Researcher: The binder covers a surface of helices and loops, largely hydrophobic but with an acidic patch, on a bacterial UPF0175 family protein.

The target is MNTVTLNLRLPQDVYLALQSSGLNRDQLEAQASRDMAVQLYTEGRLSLGKAAKMAGLPISAFWLSLVERGIPVFDYTEEDYEEDLAVVNRWVGDTA

The starting 90-residue minibinder is SLKMQVIETFRKKQEEVRQFVLEKRAEGVPVRDIIKAALVKLLRIYRELAWLREQFKDELSDEEFKDIEEDVAENSGKILELLERMAEAS

Modelled complex:
């Protein structure tokens, strides 16, 4: 698998504080990747599949984590709503 | 299992629709307005299920999706029965 390495610089006192909180280097890197994946997905910069790949998770596990965090996963647009309302109005005989 | 987690997620969404219906009825909202809003919410649930099928096409089989779709249809049908009873009573 082809990968790109990004270097993150932390002030030493910040890094030591994170270590004292129970995060070793590998855990910090994994957490940073997962949290960034969530943010980039939320901003619309990554698809669900690519964000899951960045997080190192199966797409289903990533989806479930978003659901549990209350992060909107499905994009229901105003156009979708208007289309659905038009269908419903026809069903109930309430058309213009 | 993933299938069951999806089923449970959609059951929660459908329960929210049922609670919406009961809450609006208790508030005295006109039954016709409640029915229309509930039906739009059910259509949204089906849009989301269709979207999820595409996202999980490599993780869930067609048979597993059939099971999910059947569970969603069964629970949506219960909501439709509630709406029918409300319409008949109004």
């Amino acid at each position: 698998m082809n990968t790109v390495t990004l270097n993150l610089r932390l002030p030493q006192d910040v890094y030591l504080a994170l270590q004292s909180s129970g995060l070793n280097r590998d855990q910090l890197e994994a957490q940073a990747s997962r949290d960034m994946a969530v943010q980039l997905y939320t901003e619309g910069r990554l698809s669900l599949g690519k964000a899951a790949k960045m997080a190192g998770l199966p797409i289903s596990a990533f989806w479930l984590s978003l659901v549990e965090r209350g992060i909107p996963v499905f994009d229901y647009t105003e156009e979708d709503y208007e289309e659905d309302l038009a269908v419903v109005n026809r069903w109930v005989g309430d058309t213009a | 299992s993933l299938k069951m987690q999806v089923i449970e997620t959609f059951r929660k969404k459908q329960e929210e629709v049922r609670q919406f219906v009961l809450e609006k009825r208790a508030e005295g909202v006109p039954v016709r307005d409640i029915i229309k809003a509930a039906l739009v919410k059910l259509l949204r649930i089906y849009r989301e299920l269709a979207w999820l099928r595409e996202q999980f096409k490599d993780e869930l089989s067609d048979e597993e999706f059939k099971d999910i779709e059947e569970d969603v249809a069964e629970n949506s049908g219960k909501i439709l029965e509630l709406l029918e009873r409300m319409a008949e009573a109004s």

Modeller: Every structure and outcome here is computed, not measured. That starting design is our baseline until another outranks it.

Researcher: What does R47Y do? Binder R47, on helix 2, lies against target F74 and Y76 and forms salt bridges with D80, E83 and D84.

Modeller: It is predicted to be very damaging, and no reliable pose emerges. Tyrosine is neutral, so the acidic patch probably loses a needed countercharge.

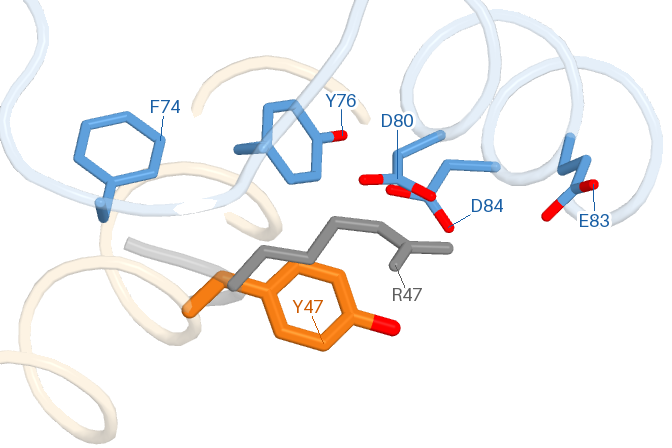
R47Y beside target F74, Y76, D80, E83 and D84, with the old side chain gray, the new orange and target residues blue. These views use one predicted model apiece and draw its polar contacts as dashes; the discussion ignores those that don't recur across predictions.

Researcher: And T9R/L43W/E59Y? Binder T9 touches target W63 and V67, L43 meets target D84, V87 and W91, and E59 hydrogen-bonds to target S60.

Modeller: The design ranks far lower. Binder R9 loses V67, W43 gains a hydrogen bond to D84 but loses V87, and Y59 only rests against target I59. Lost packing and lost bonds to S60 could both contribute.

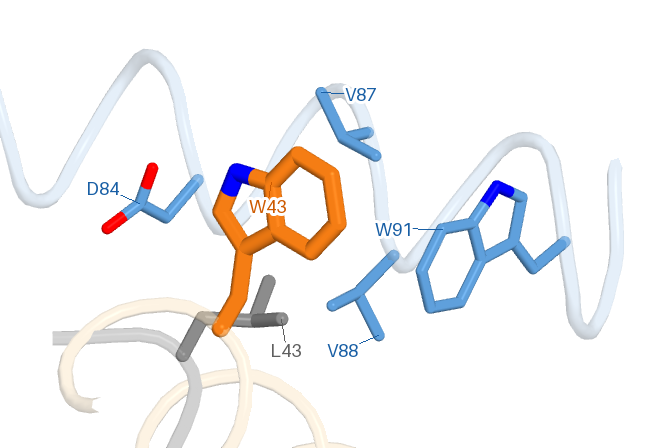
L43W with target D84, V87, V88 and W91.

Researcher: What about L2F/L39A/F56Y? Binder L2 touches target S60, L39 covers target V88 and W91, and F56 contacts target I59, S60 and W63.

Modeller: It comes out far behind in the prediction, with no dependable placement. Alanine may leave a hydrophobic gap, but the edits cannot be separated.

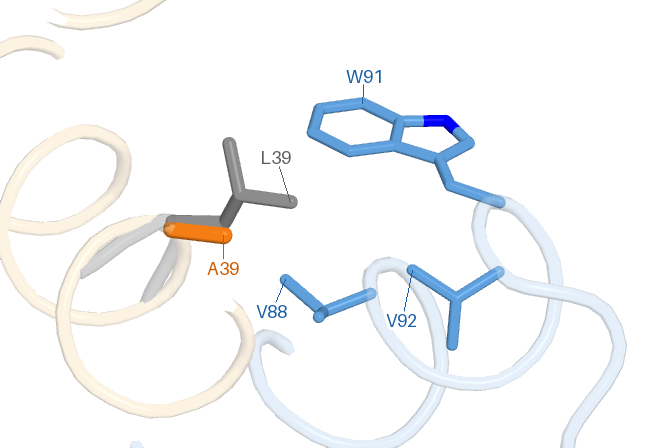
L39A overlaid on the baseline pose, near target V88, W91 and V92.

Researcher: Q5E/L39F/E59L changes binder L39 and E59 again, plus Q5, which leans on target L64.

Modeller: This is expected to reduce affinity sharply. The binding mode is uncertain, so contacts offer no explanation, though leucine cannot make glutamate's side-chain hydrogen bond.

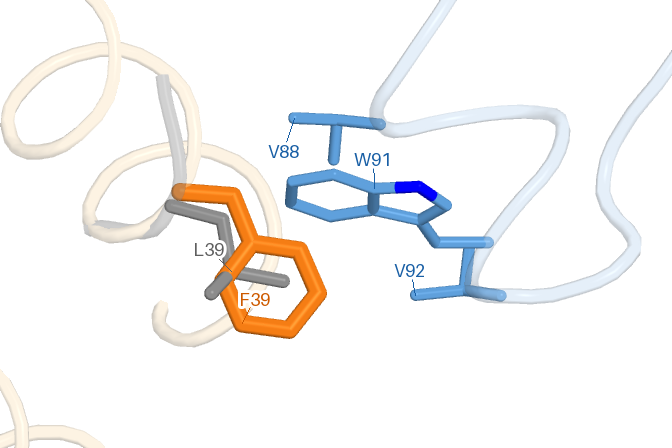
L39F overlaid on the baseline pose, near target V88, W91 and V92.

Researcher: How does L43F/L52F/F56L fare? Binder L43 sits by target V87 and W91, while L52 and F56 both touch target W63.

Modeller: It ranks lower. Binder F43 adds target V88, F52 adds target I59, and E59 gains a salt bridge to target K50. However, binder L56, V6 and T9 are all off W63, and uncovering that ring may outweigh the gains.

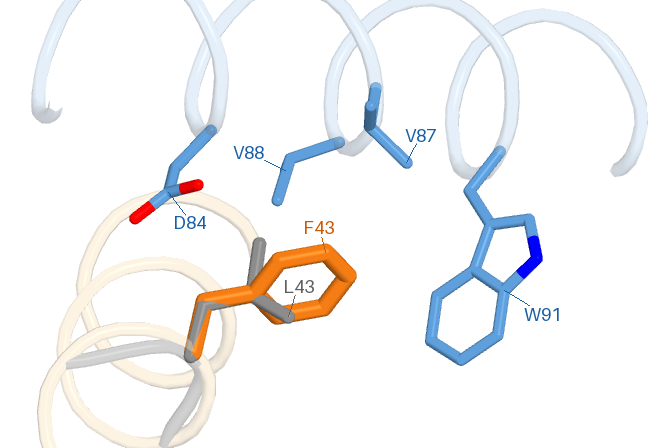
L43F with target D84, V87, V88 and W91, the old binder overlaid on the new pose.

Researcher: And K36W/E48L/W51I? Binder K36 touches target V88 and V92, hydrogen-bonds to N89 and pairs with D94. Binder E48 and W51 share target F74, with W51 also reaching target L48 and V73.

Modeller: The combination is predicted to be severely damaging, leaving no credible pose. Losing lysine's polar links or tryptophan's broad surface could each matter.

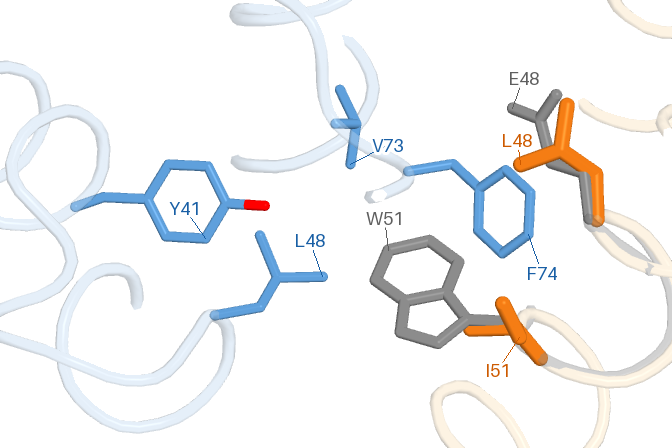
W51I and E48L overlaid on the baseline pose, near target Y41, L48, V73 and F74.

Researcher: What about T9V alone? That helix 1 threonine of the binder rests on target W63 and V67.

Modeller: It is predicted to be advantageous and becomes the baseline. Valine keeps both partners, and binder W51 now reaches W63 too. Swapping a hydroxyl for a methyl preserves the shape and probably suits these nonpolar neighbours better.

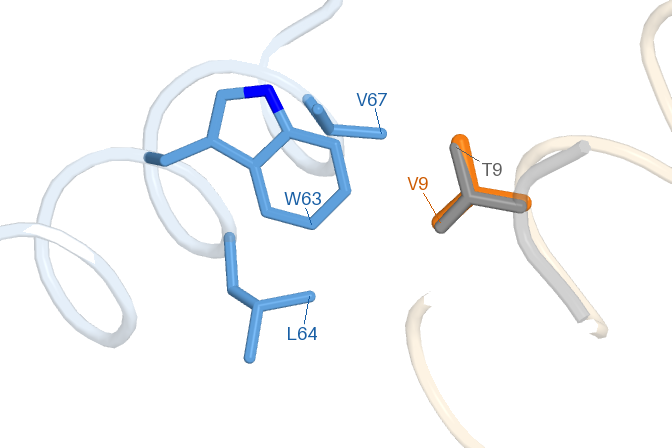
T9V with target W63, L64 and V67.

Researcher: Then L2S/Q5E/F56L? Binder L2 touches target S60, Q5 touches target L64, and F56 spans target I59, S60 and W63.

Modeller: It comes out ahead in the prediction, so these edits join T9V in the baseline. Binder S2 hydrogen-bonds to S60, E5 keeps L64, and L56 keeps I59 and S60. Binder E59 also settles against target P58 and I59. The new bond may help, but no edit earns separate credit. Q5E and F56L also appear in losing designs, so context may matter.

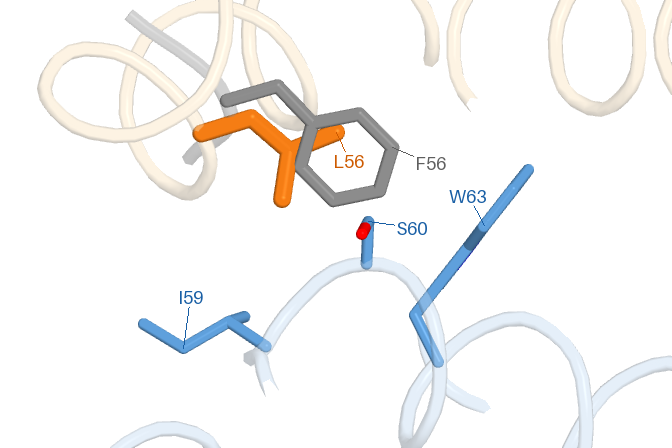
F56L with target I59, S60 and W63.

Researcher: What happens with R47D, at the binder arginine paired with target D80, E83 and D84?

Modeller: It is expected to reduce affinity greatly, and the binder finds no convincing position. Aspartate would bring negative charge to an already negative patch, presumably causing repulsion.

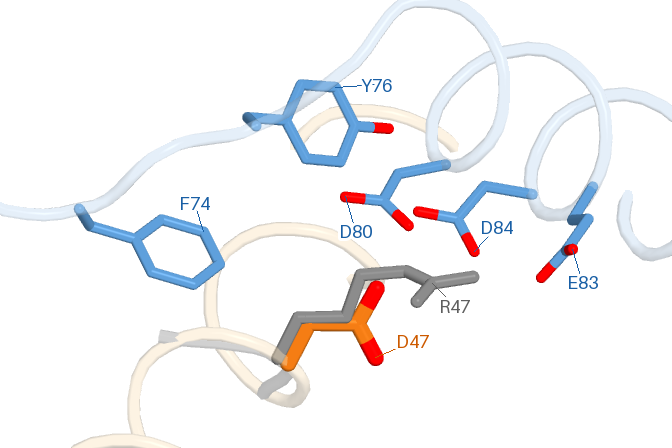
R47D overlaid on the baseline pose, near target F74, Y76, D80, E83 and D84.

Researcher: And E48K, where the binder's glutamate lies against target F74?

Modeller: That ranks much lower. Lysine still touches F74, but the pose shifts and binder W51 loses target L48. The contacts don't show why reversing the charge has this effect.

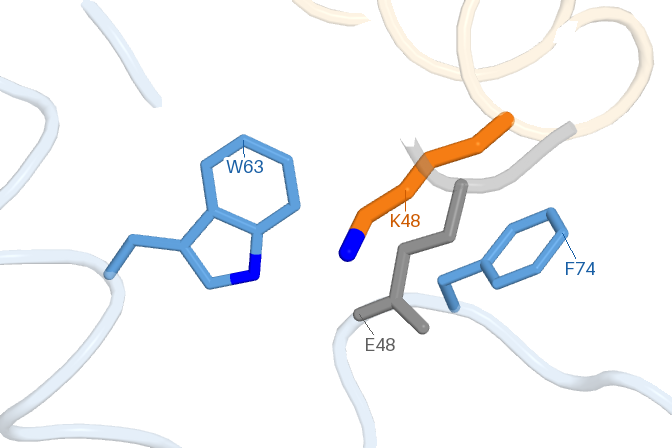
E48K with target W63 and F74.

Researcher: Consider R44D/R47Y/L52I. Binder R44 touches target Y76, R47 pairs with the acidic patch, and L52 touches target W63.

Modeller: The prediction puts it far behind, without a trustworthy pose. R47Y alone is very damaging in the starting design and could account for this, so we learn little about the other edits.

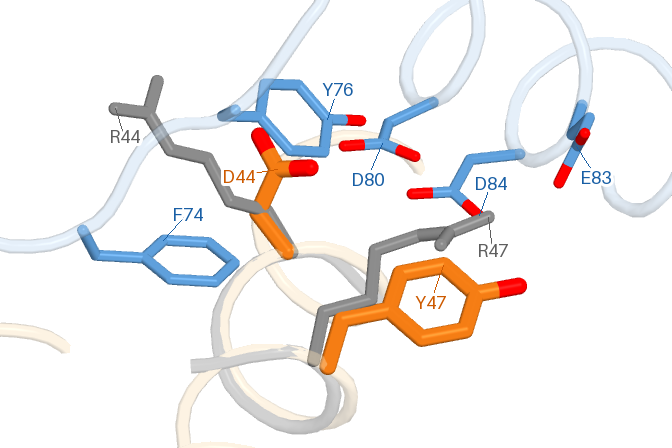
R47Y and R44D overlaid on the baseline pose, near target F74, Y76, D80, E83 and D84.

Researcher: How about R44S/R47Y/L52F, replacing those same binder contacts with target Y76, the acidic patch and W63?

Modeller: It too ranks far lower. The binder sits differently, with S44 and Y47 just grazing target Y81 and F52 lacking a lasting partner. The salt bridges may be what holds the usual orientation.

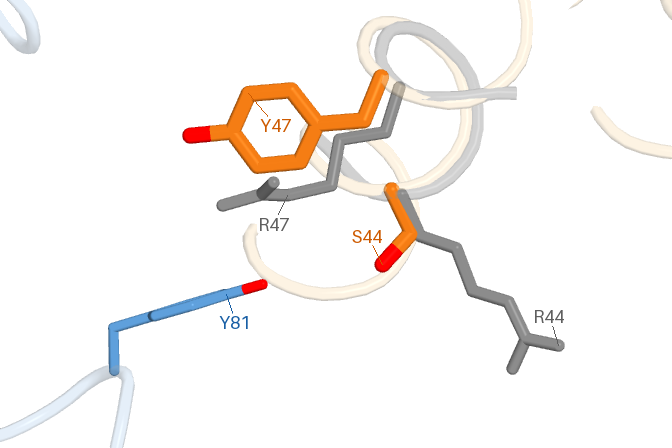
R47Y and R44S near target Y81, the old binder overlaid on the new pose.

Researcher: What does F10N do? In the baseline, binder F10 on helix 1 touches target W63.

Modeller: It is predicted to be tolerated, ranking about level, and the baseline stays. Asparagine makes no persistent contact, and binder W51 also leaves W63. Those contacts seem dispensable, perhaps because binder V6, V9 and L52 still cover the ring.

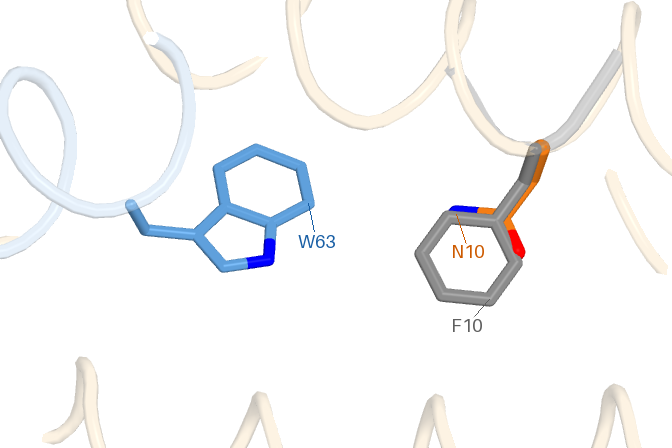
F10N with target W63.

Researcher: And F10I/L39Y/V40A? Binder F10 touches target W63, L39 touches target V88, and V40 nestles among target Y81, D84, L85 and V88.

Modeller: A large drop in affinity is expected. Binder I10 leaves W63, Y39 adds target V92, and A40 only brushes its neighbours. Binder R47, W51 and E59 also lose contacts. Since F10N is tolerated, a cavity at 40 or bulk at 39 seems the likelier cause.

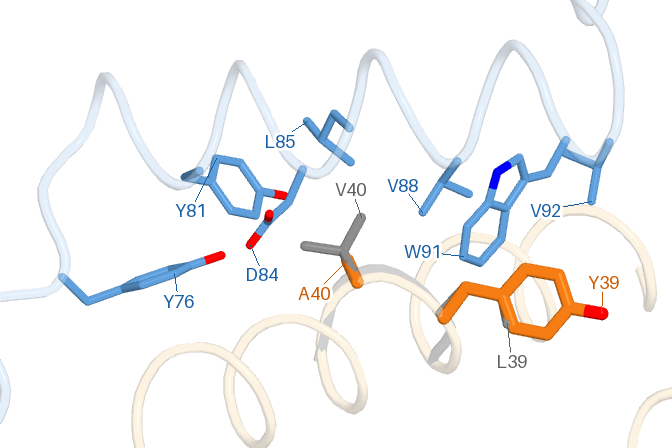
V40A and L39Y with target Y76, Y81, D84, L85, V88, W91 and V92.

Researcher: What about E59L by itself? Binder E59 lies against target P58 and I59, hydrogen-bonding to the backbone of I59 and S60 and to the S60 side chain.

Modeller: It is predicted to be highly damaging. Leucine scarcely reaches S60, while binder V6 loses target W63 and W51 loses target L48. Glutamate probably anchors this end by accepting hydrogen bonds where a target helix begins, which fits the earlier designs containing E59Y or E59L.

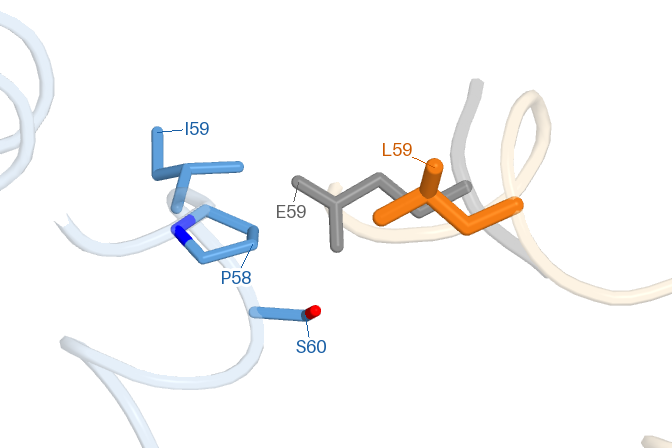
E59L with target P58, I59 and S60.

Researcher: And E5K/L43I/R44K? Binder E5 touches target L64, L43 meets target D84, V87 and W91, and R44 touches target Y76.

Modeller: It ranks about the same and is not carried forward. The lysines keep L64 and Y76, and binder I43 loses only V87. Long side chains can pack through their carbon stems, which may explain why even the charge reversal at 5 is accommodated.

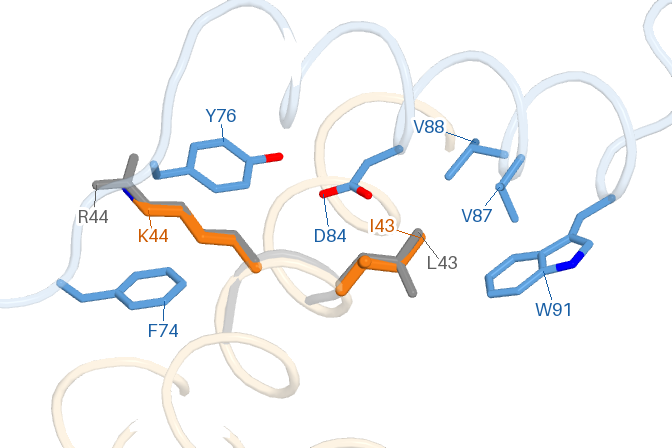
L43I and R44K with target F74, Y76, D84, V87, V88 and W91.

Researcher: What of R47K? The binder's arginine touches target F74 and Y76 and pairs with D80, E83 and D84.

Modeller: It is predicted to be tolerated, leaving the baseline unchanged. Lysine gives up Y76 but keeps F74 and the salt bridges. Set beside tyrosine and aspartate, this suggests that positive charge matters more than arginine's particular shape.

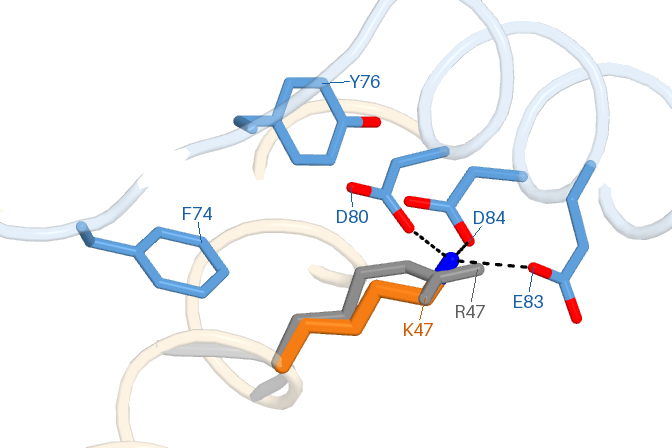
R47K with target F74, Y76, D80, E83 and D84.

Researcher: Which design is best overall?

Modeller: The one carrying L2S/Q5E/T9V/F56L, which ranks far above the start and has a confidently predicted interface.

Its sequence is SSKMEVIEVFRKKQEEVRQFVLEKRAEGVPVRDIIKAALVKLLRIYRELAWLREQLKDELSDEEFKDIEEDVAENSGKILELLERMAEAS

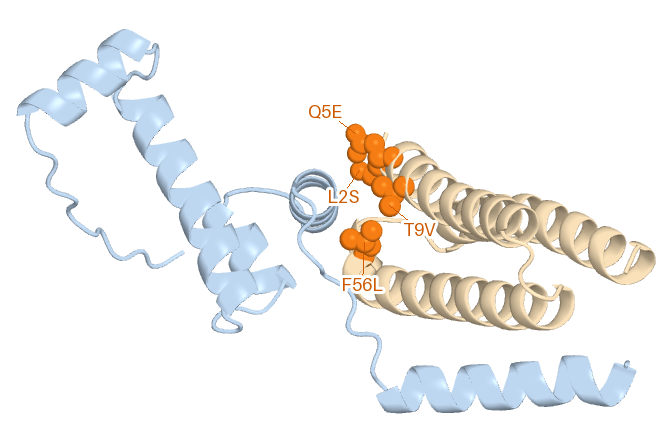
The final complex, with the target pale blue, the binder pale orange and side chains changed from the start as orange spheres.

Researcher: So what does this target want from a binder?

Modeller: The predictions favor arginine or lysine at binder position 47, facing target D80, E83 and D84, and glutamate at 59, hydrogen-bonding around target S60. They also favor valine over threonine at 9, against target W63 and V67, and glutamate over lysine at 48.

Less certainly, because these positions change only in combinations, they favor serine at 2 with leucine at 56, and keeping K36, L39, V40 and an aliphatic residue at 43 along the target helix bearing V88, plus W51 against target F74. Binder positions 5, 10 and 44 allow some variation.

They argue against losing the positive charge at 47, putting a hydrophobic residue at 59 or reversing the charge at 48, and, tentatively, against shrinking or enlarging the side chains that meet target V88.